The target is a DUF309 domain-containing protein from Rhodobacterales.

Target sequence: MRHALPPHAYIPGQTQRHNEAQFDEIISSIPSVIDFETLQTLSAFHTALNYMQHGFHWEAHEILEAIWMNTAQNSIERLFSQCIIHLANANLKHIMKRETATQKIMAQANALSAEIGRRAPDSLAVTEIQKLFSKHAL

Starting nanobody, numbered sequentially rather than by an antibody scheme: QVQLVESGGGMVQPGGSLRLSCAASGFIFKDYAMSWVRRAPGKGPEWVSTIGRSESLTNYADSVKGRFTISRDNAKNTLYLQMNSLKPEDTALYYCAAKSLRDGEYHWGQGTQVTVSS

Predicted structure:
């Protein structure tokens, strides 16, 4: 099940920050243990990707961080979710015209993508992260 | 400027308890995931626990699960680690860490020493 888009995109310094509870329903749906296979099935994950597609980068980060918290330390799914968080935040900084921050965060996303490739060559994680870079990398 | 200052360490007997604190300043504390990391003598860093921006989102290393409890007080900009049933292998320098996924930054305190011995 996909959740509705937020009522507006939060762009720090330009628009209003969302209510603290805005994403509670989506976040409460996230299971406490997430491996890579499970991550690919989560409605919260697909909601976050849909948010990124429509320019809701700050909001995608909120959902993706909750997913990230429920992945195992040092796992492929932890690297994968963190990499996407960096893609979302780089795009947010780009919209804010913060180009130094944009380049810094993109470098971190690139490094995580490379690490995924080193740990799990020829994996679905590599394929999926490459797709996300083609859509969102700056 | 970001500061993380740990306190509450000390010497304690096996089976004892300690509560560590980490006072944070220079950033919006509630927007950061917070972690405890420890470094035993002659060893590299070992992740202990992380708490998300939501206080209910917690995660622990297997070696401390059931004995340690991470918590935070966002009104006081303070991170806590309650350590119960302490063992000699818990002896380490304990660091508070803040991770800003939004800014791609990682900040560390200077650590507080915990020593568990008879």
């Amino acid at each position: 099940m996909r959740h509705a888009l937020p009522p507006h995109a939060y762009i720090p310094g330009q628009t209003q920050r969302h209510n603290e509870a805005q994403f509670d329903e989506i976040i409460s749906s996230i299971p406490s243990v997430i491996d890579f296979e499970t991550l690919q099935t989560l409605s919260a994950f697909h909601t976050a990707l849909n948010y990124m597609q429509h320019g809701f980068h700050w909001e995608a980060h909120e959902i993706l961080e909750a997913i990230w918290m429920n992945t195992a330390q040092n796992s492929i799914e932890r690297l994968f979710s963190q990499c996407i968080i960096h893609l979302a935040n780089a795009n947010l900084k780009h919209i804010m015209k913060r180009e130094t921050a944009t380049q810094k965060i993109m470098a971190q996303a690139n490094a995580l993508s490379a690490e995924i490739g080193r740990r799990a060559p020829d994996s679905l994680a590599v394929t999926e992260i490459q797709k996300l870079f083609s859509k969102h990398a700056l | 400027q970001v500061q993380l200052v740990e306190s509450g360490g000390g010497m304690v007997q096996p089976g004892g308890s300690l509560r560590l604190s980490c006072a944070a300043s220079g950033f919006i504390f509630k927007d950061y995931a917070m972690s405890w990391v420890r470094r035993a003598p002659g060893k590299g860093p070992e992740w202990v626990s992380t708490i998300g921006r939501s206080e209910s989102l917690t995660n622990y290393a297997d070696s401390v699960k059931g004995r340690f409890t991470i918590s935070r007080d966002n009104a006081k900009n303070t991170l806590y680690l309650q350590m119960n049933s302490l063992k000699p292998e818990d002896t380490a320098l304990y660091y508070c860490a803040a991770k800003s996924l939004r800014d791609g930054e990682y900040h560390w305190g200077q650590g507080t020493q915990v020593t568990v011995s008879s």

All structures here are computed, and each edit's effect is inferred from those predictions rather than measured.

## R102S and D103P

With R102S and D103P installed in CDR3, the nanobody is predicted to be a far inferior binder. Its R102 lies against target W58, H61 and N89, hydrogen bonds to H61 and forms a salt bridge with E62, while its D103 pairs with target K93. The variant has no reliable pose. Both charges are gone and proline may distort the loop, but these effects cannot be separated. The starting design remains the running best.

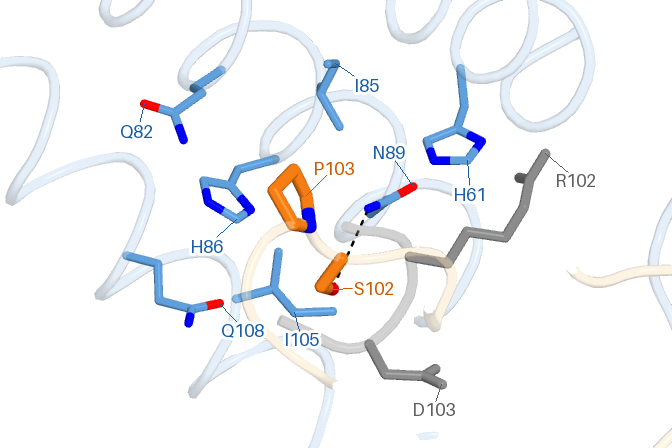
R102S and D103P near target H61, I85 and N89, with old side chains gray, new ones orange and target residues blue. Here and below, any dashes link polar atoms that lie close in one sampled model; only those that persist from model to model count as bonds in the text.

## G52Y

G52Y in CDR2 is expected to bind more loosely than the running best. The glycine only grazes target M69, and with tyrosine there the binder cannot be placed with confidence. A large aromatic ring probably needs more room than this spot offers, so glycine stays.

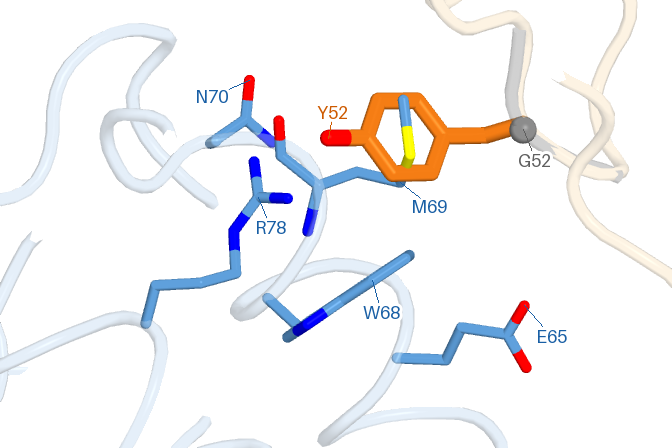
G52Y laid onto the earlier pose, with target E65, W68 and M69.

## R53F and R102D

Together, R53F in CDR2 and R102D in CDR3 greatly decrease predicted affinity. Binder R53 forms salt bridges with target E62 and E65, and binder R102 also pairs with E62. No convincing pose emerges after the edits. Removing both positive charges and offering an aspartate to an acidic patch is a plausible cause, and neither edit is kept.

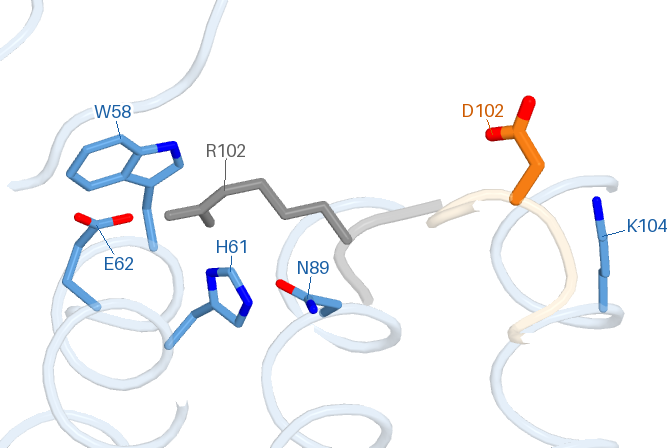
R102D laid onto the earlier pose, with target W58, H61 and E62.

## R102T

Carrying R102T alone, the binder is predicted to bind far worse than the running best. Its pose is uncertain, but this variant does isolate the arginine. Threonine is short, branched and neutral, so it presumably can neither reach target E62 nor cover the rings of W58 and H61. The arginine stays.

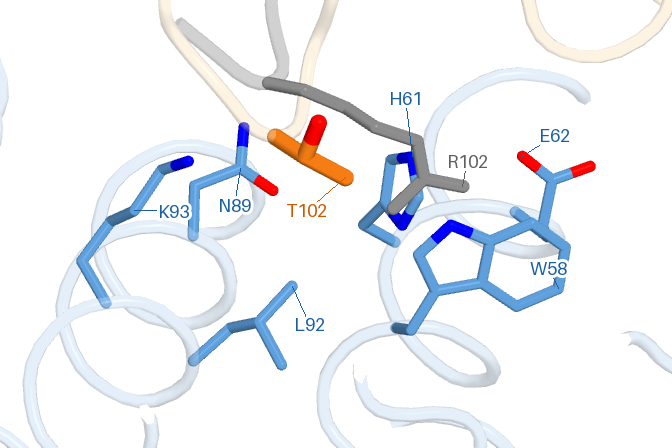
R102T beside target W58, H61, E62 and N89.

## K99L and D103E

The K99L and D103E variant far outperforms the running best in modelled binding. In CDR3, leucine rests on target W68 as lysine did, plausibly suiting the indole better because it brings no charge. Glutamate keeps the salt bridge to target K93, with longer reach, and the position gains a backbone hydrogen bond with target K104. Either edit could supply most of the benefit, and both are carried forward.

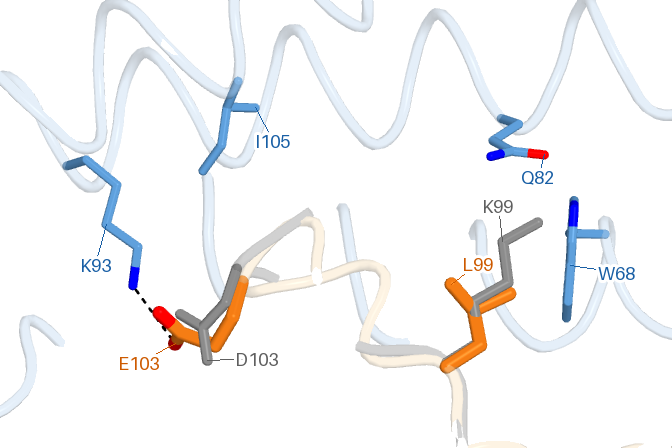
K99L and D103E with target W68, Q82, K93 and I105.

## T58I and G104T

With T58I in CDR2 and G104T in CDR3, the prediction is an inferior binder. Binder position 58 hardly meets target M69 either way. At binder position 104, glycine's backbone hydrogen bond to target Q108 gives way to packing by threonine.

Elsewhere, binder R102 gains a hydrogen bond to the target W58 backbone but stops packing against N89. Binder R53 loses its packing on target E65, and binder E105 its salt bridge to target K104. This suggests that the loops shift, and both edits are dropped.

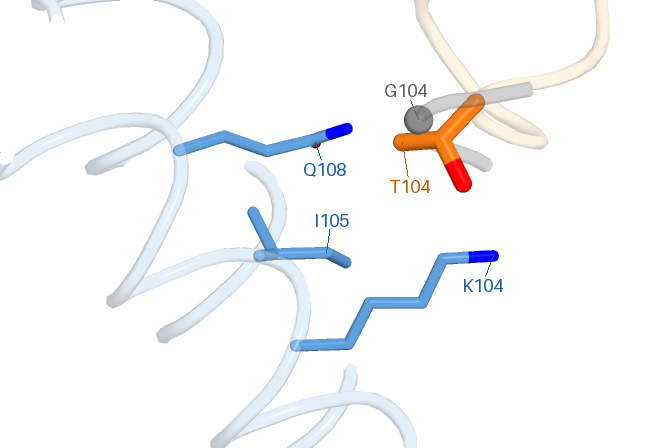
G104T beside target K104, I105 and Q108.

## L57I

L57I in CDR2 comes out looser than the running best in the prediction. Leucine touches both target A66 and M69, whereas isoleucine keeps only M69. The two are equal in size and similarly hydrophobic, so shape is the likely difference: isoleucine branches closer to the backbone. Leucine is retained.

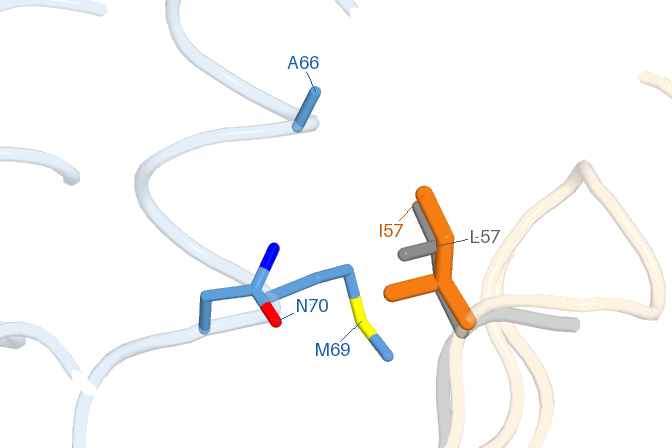
L57I beside target A66, M69 and N70.

## T50W and R53K

Within CDR2, T50W and R53K sharply lower computed affinity. Beforehand, binder T50 sits against target M69 and binder R53 bridges target E62 and E65; afterwards there is no trustworthy pose. Tryptophan may crowd the methionine, and lysine, though still positive, may not span the glutamates as arginine's broad guanidinium does. Neither explanation is tested alone, and the pair is discarded.

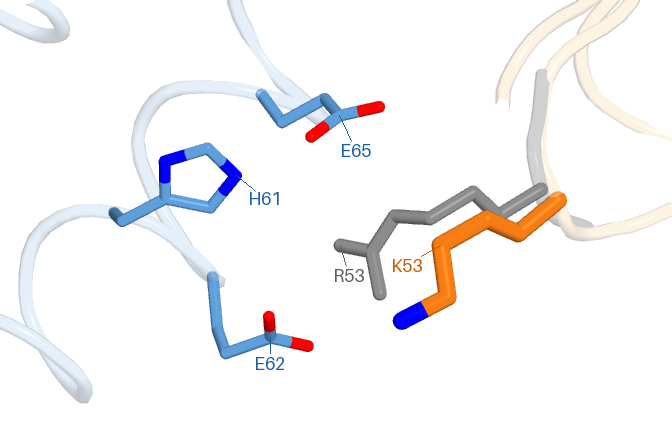
R53K laid onto the earlier pose, with target H61, E62 and E65.

## L101W and G104D

Carrying L101W and G104D in CDR3, the binder is expected to bind far worse than the running best. Its L101 nestles among target E65, W68, Q82 and I85, with a backbone hydrogen bond to N89, and its G104 bonds through the backbone to target Q108. The variant's placement is unresolved. Tryptophan may overfill the leucine's site, and aspartate may restrict a backbone that relies on glycine's freedom. Neither is kept.

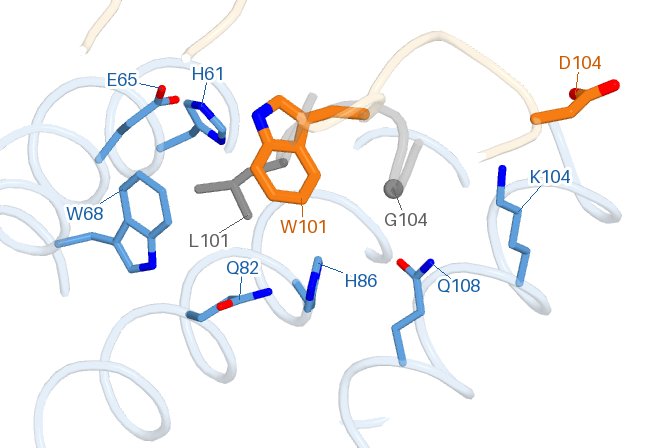
L101W and G104D laid onto the earlier pose, with target W68, Q82 and Q108.

## L101K and E103Q

In predicted binding, the L101K and E103Q variant falls far short of the running best. It yields no dependable pose, so only the old contacts offer clues. Lysine would put a charge where leucine meets target W68 and I85, and glutamine cannot preserve the salt bridge to target K93. Both edits are left behind.

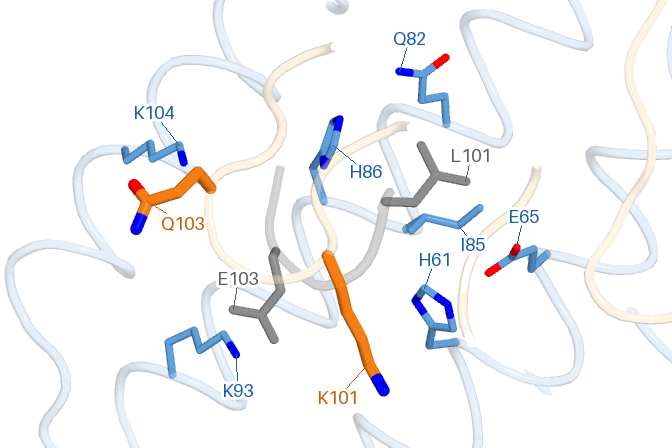
L101K and E103Q laid onto the earlier pose, with target Q82, I85 and K93.

## A33H and R102H

With A33H in CDR1 and R102H in CDR3, the modelled binder is far inferior. Binder A33 only brushes target E65 and W68, while H33 packs against both and against M69. Binder H102 still meets target W58 and H61, and hydrogen bonds to H61, but loses the N89 packing and E62 salt bridge. Binder R53 also stops packing against target E65. Losing the arginine probably outweighs any new contact, and the running best stands.

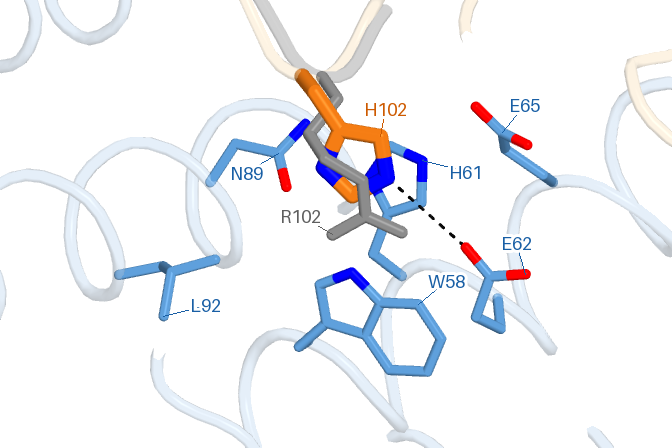
R102H beside target W58, H61, E62 and N89.

## A33I

A33I is predicted to bind more tightly than the running best. Where alanine scarcely reaches target E65 and W68, isoleucine packs against both, apparently filling spare space with a nonpolar side chain. This single edit earns the credit and is carried forward. It also shows why a poor result for a pair should not rule out either position.

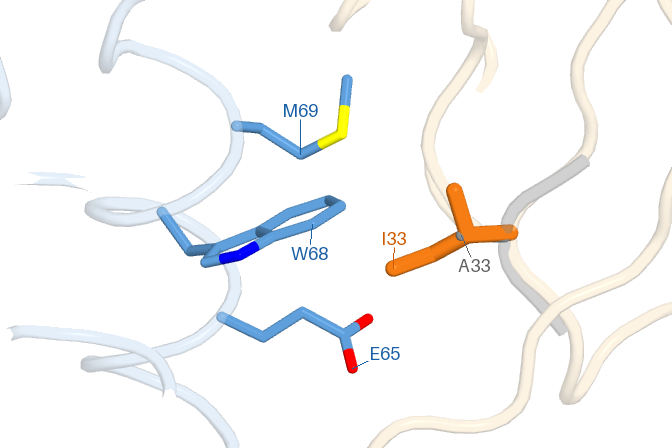
A33I beside target E65, W68 and M69.

## L101P and R102M

Within CDR3, L101P and R102M greatly reduce expected affinity. Proline keeps contact with target E65 and W68 but loses Q82 and I85. Methionine lies against target H61, I85 and N89, with backbone hydrogen bonds to E65, H86 and N89, but gives up W58 and the E62 salt bridge.

Binder I33 picks up target M69, yet binder R53 loses its packing on target E65, and binder E103 and G104 lose their backbone bonds to target K104 and Q108. The loop seems to rearrange into a poorer fit, so the pair is dropped.

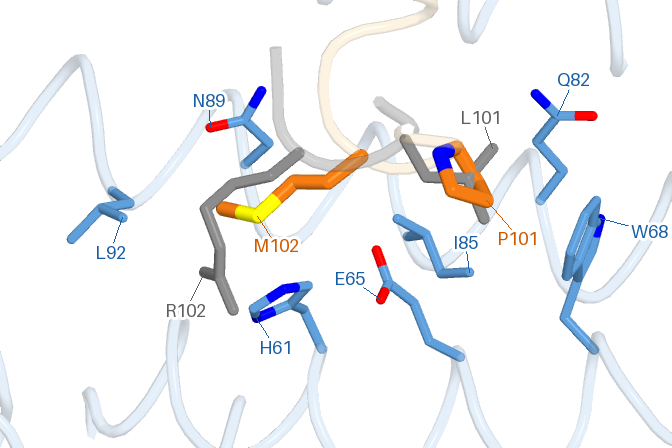
L101P and R102M with target H61, W68, I85 and N89.

## G52S and E55G

Carrying G52S and E55G in CDR2, the binder is predicted to bind better than the running best. Serine settles against target M69, which glycine hardly reached, and binder N59 gains a hydrogen bond to target R78. A small side chain seems to fit where tyrosine did not. Binder position 55 has no consistent target contact before or after, though glycine could help through loop geometry or by removing a negative charge. Both edits go forward, with their separate contributions unknown.

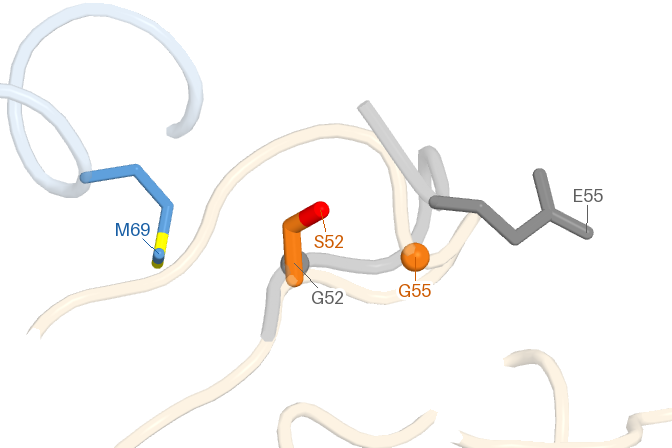
G52S and E55G with target M69.

## L99F and R102L

The L99F and R102L variant underperforms the running best in computed binding. In CDR3, phenylalanine contacts target W68 as leucine did. The new L102 keeps target W58 and H61 but loses N89 and the E62 salt bridge. Binder L101 gains a backbone hydrogen bond to target N89, while binder N59 loses its bond to target R78. Leucine may partly replace arginine's packing, though the accompanying edit prevents a firm conclusion. Neither is kept.

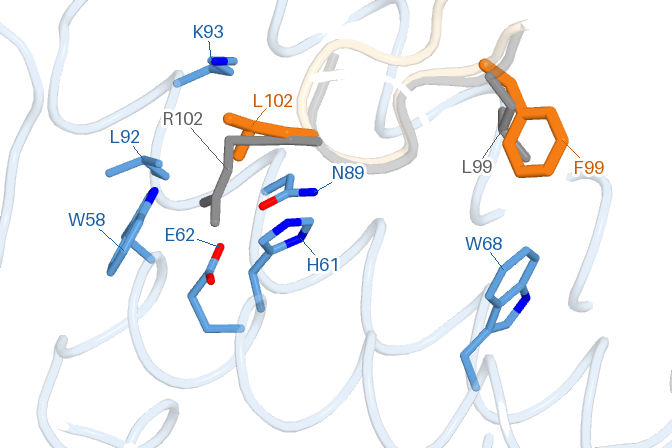
L99F and R102L with target W58, H61, E62 and W68.

## R53W and E103Y

With R53W in CDR2 and E103Y in CDR3, the nanobody is expected to be a far inferior binder. Bulky, neutral aromatics replace the binder's salt bridge partners for target E62, E65 and K93, and no credible pose results. Lost charge pairing and crowding could both contribute. The running best is unchanged.

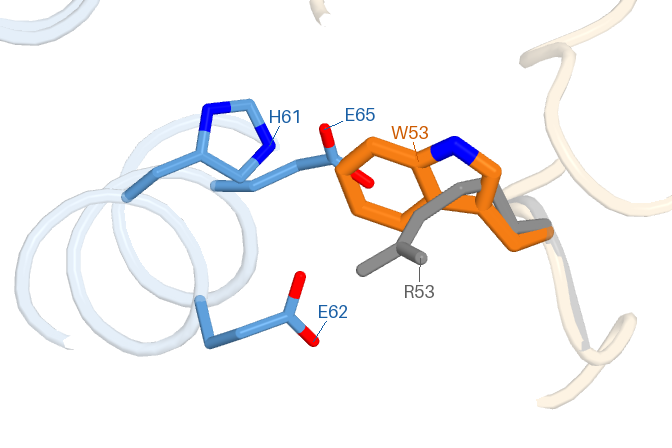
R53W laid onto the earlier pose, with target H61, E62 and E65.

## What this target wants

The best design overall carries A33I, G52S, E55G, K99L and D103E. It has a confidently modelled interface and is predicted to bind far better than the start.

Final sequence: QVQLVESGGGMVQPGGSLRLSCAASGFIFKDYIMSWVRRAPGKGPEWVSTISRSGSLTNYADSVKGRFTISRDNAKNTLYLQMNSLKPEDTALYYCAALSLREGEYHWGQGTQVTVSS

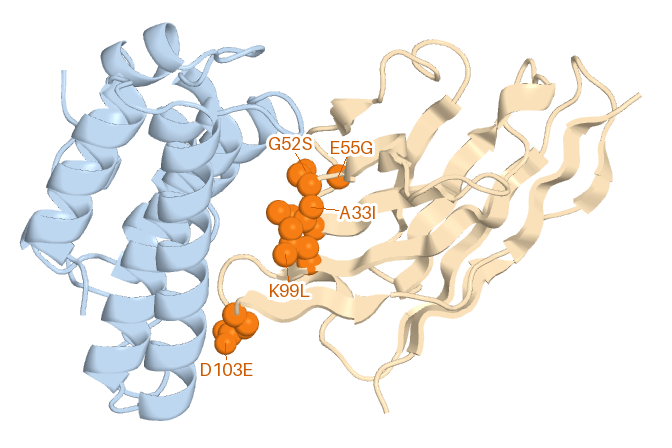
The final complex, with the target pale blue, the binder pale orange and side chains that differ from the start as orange spheres.

The predictions favor long, charged side chains matched to the target's charges. Binder R53 and R102 face the acidic patch at target E62 and E65, while binder E103 and E105 pair with target K93 and K104. The case for R102 is strongest: every variant replacing it fares worse, including one with no other edit.

For packing, they favor medium-sized aliphatic residues: binder I33, L99 and L101 around target W68, and leucine over isoleucine at binder position 57. Small T50 and S52 join that leucine against target M69. The binder's framework W47 rests on target Q73, and its N59, G104 and Y106 hydrogen bond to target R78, Q108 and Q82, respectively.

They argue against removing the salt bridges, placing large aromatics at binder positions 50 or 52, replacing G104, or putting a charge, proline or tryptophan at 101. Most of these warnings come from paired edits, so they are less certain for any one residue.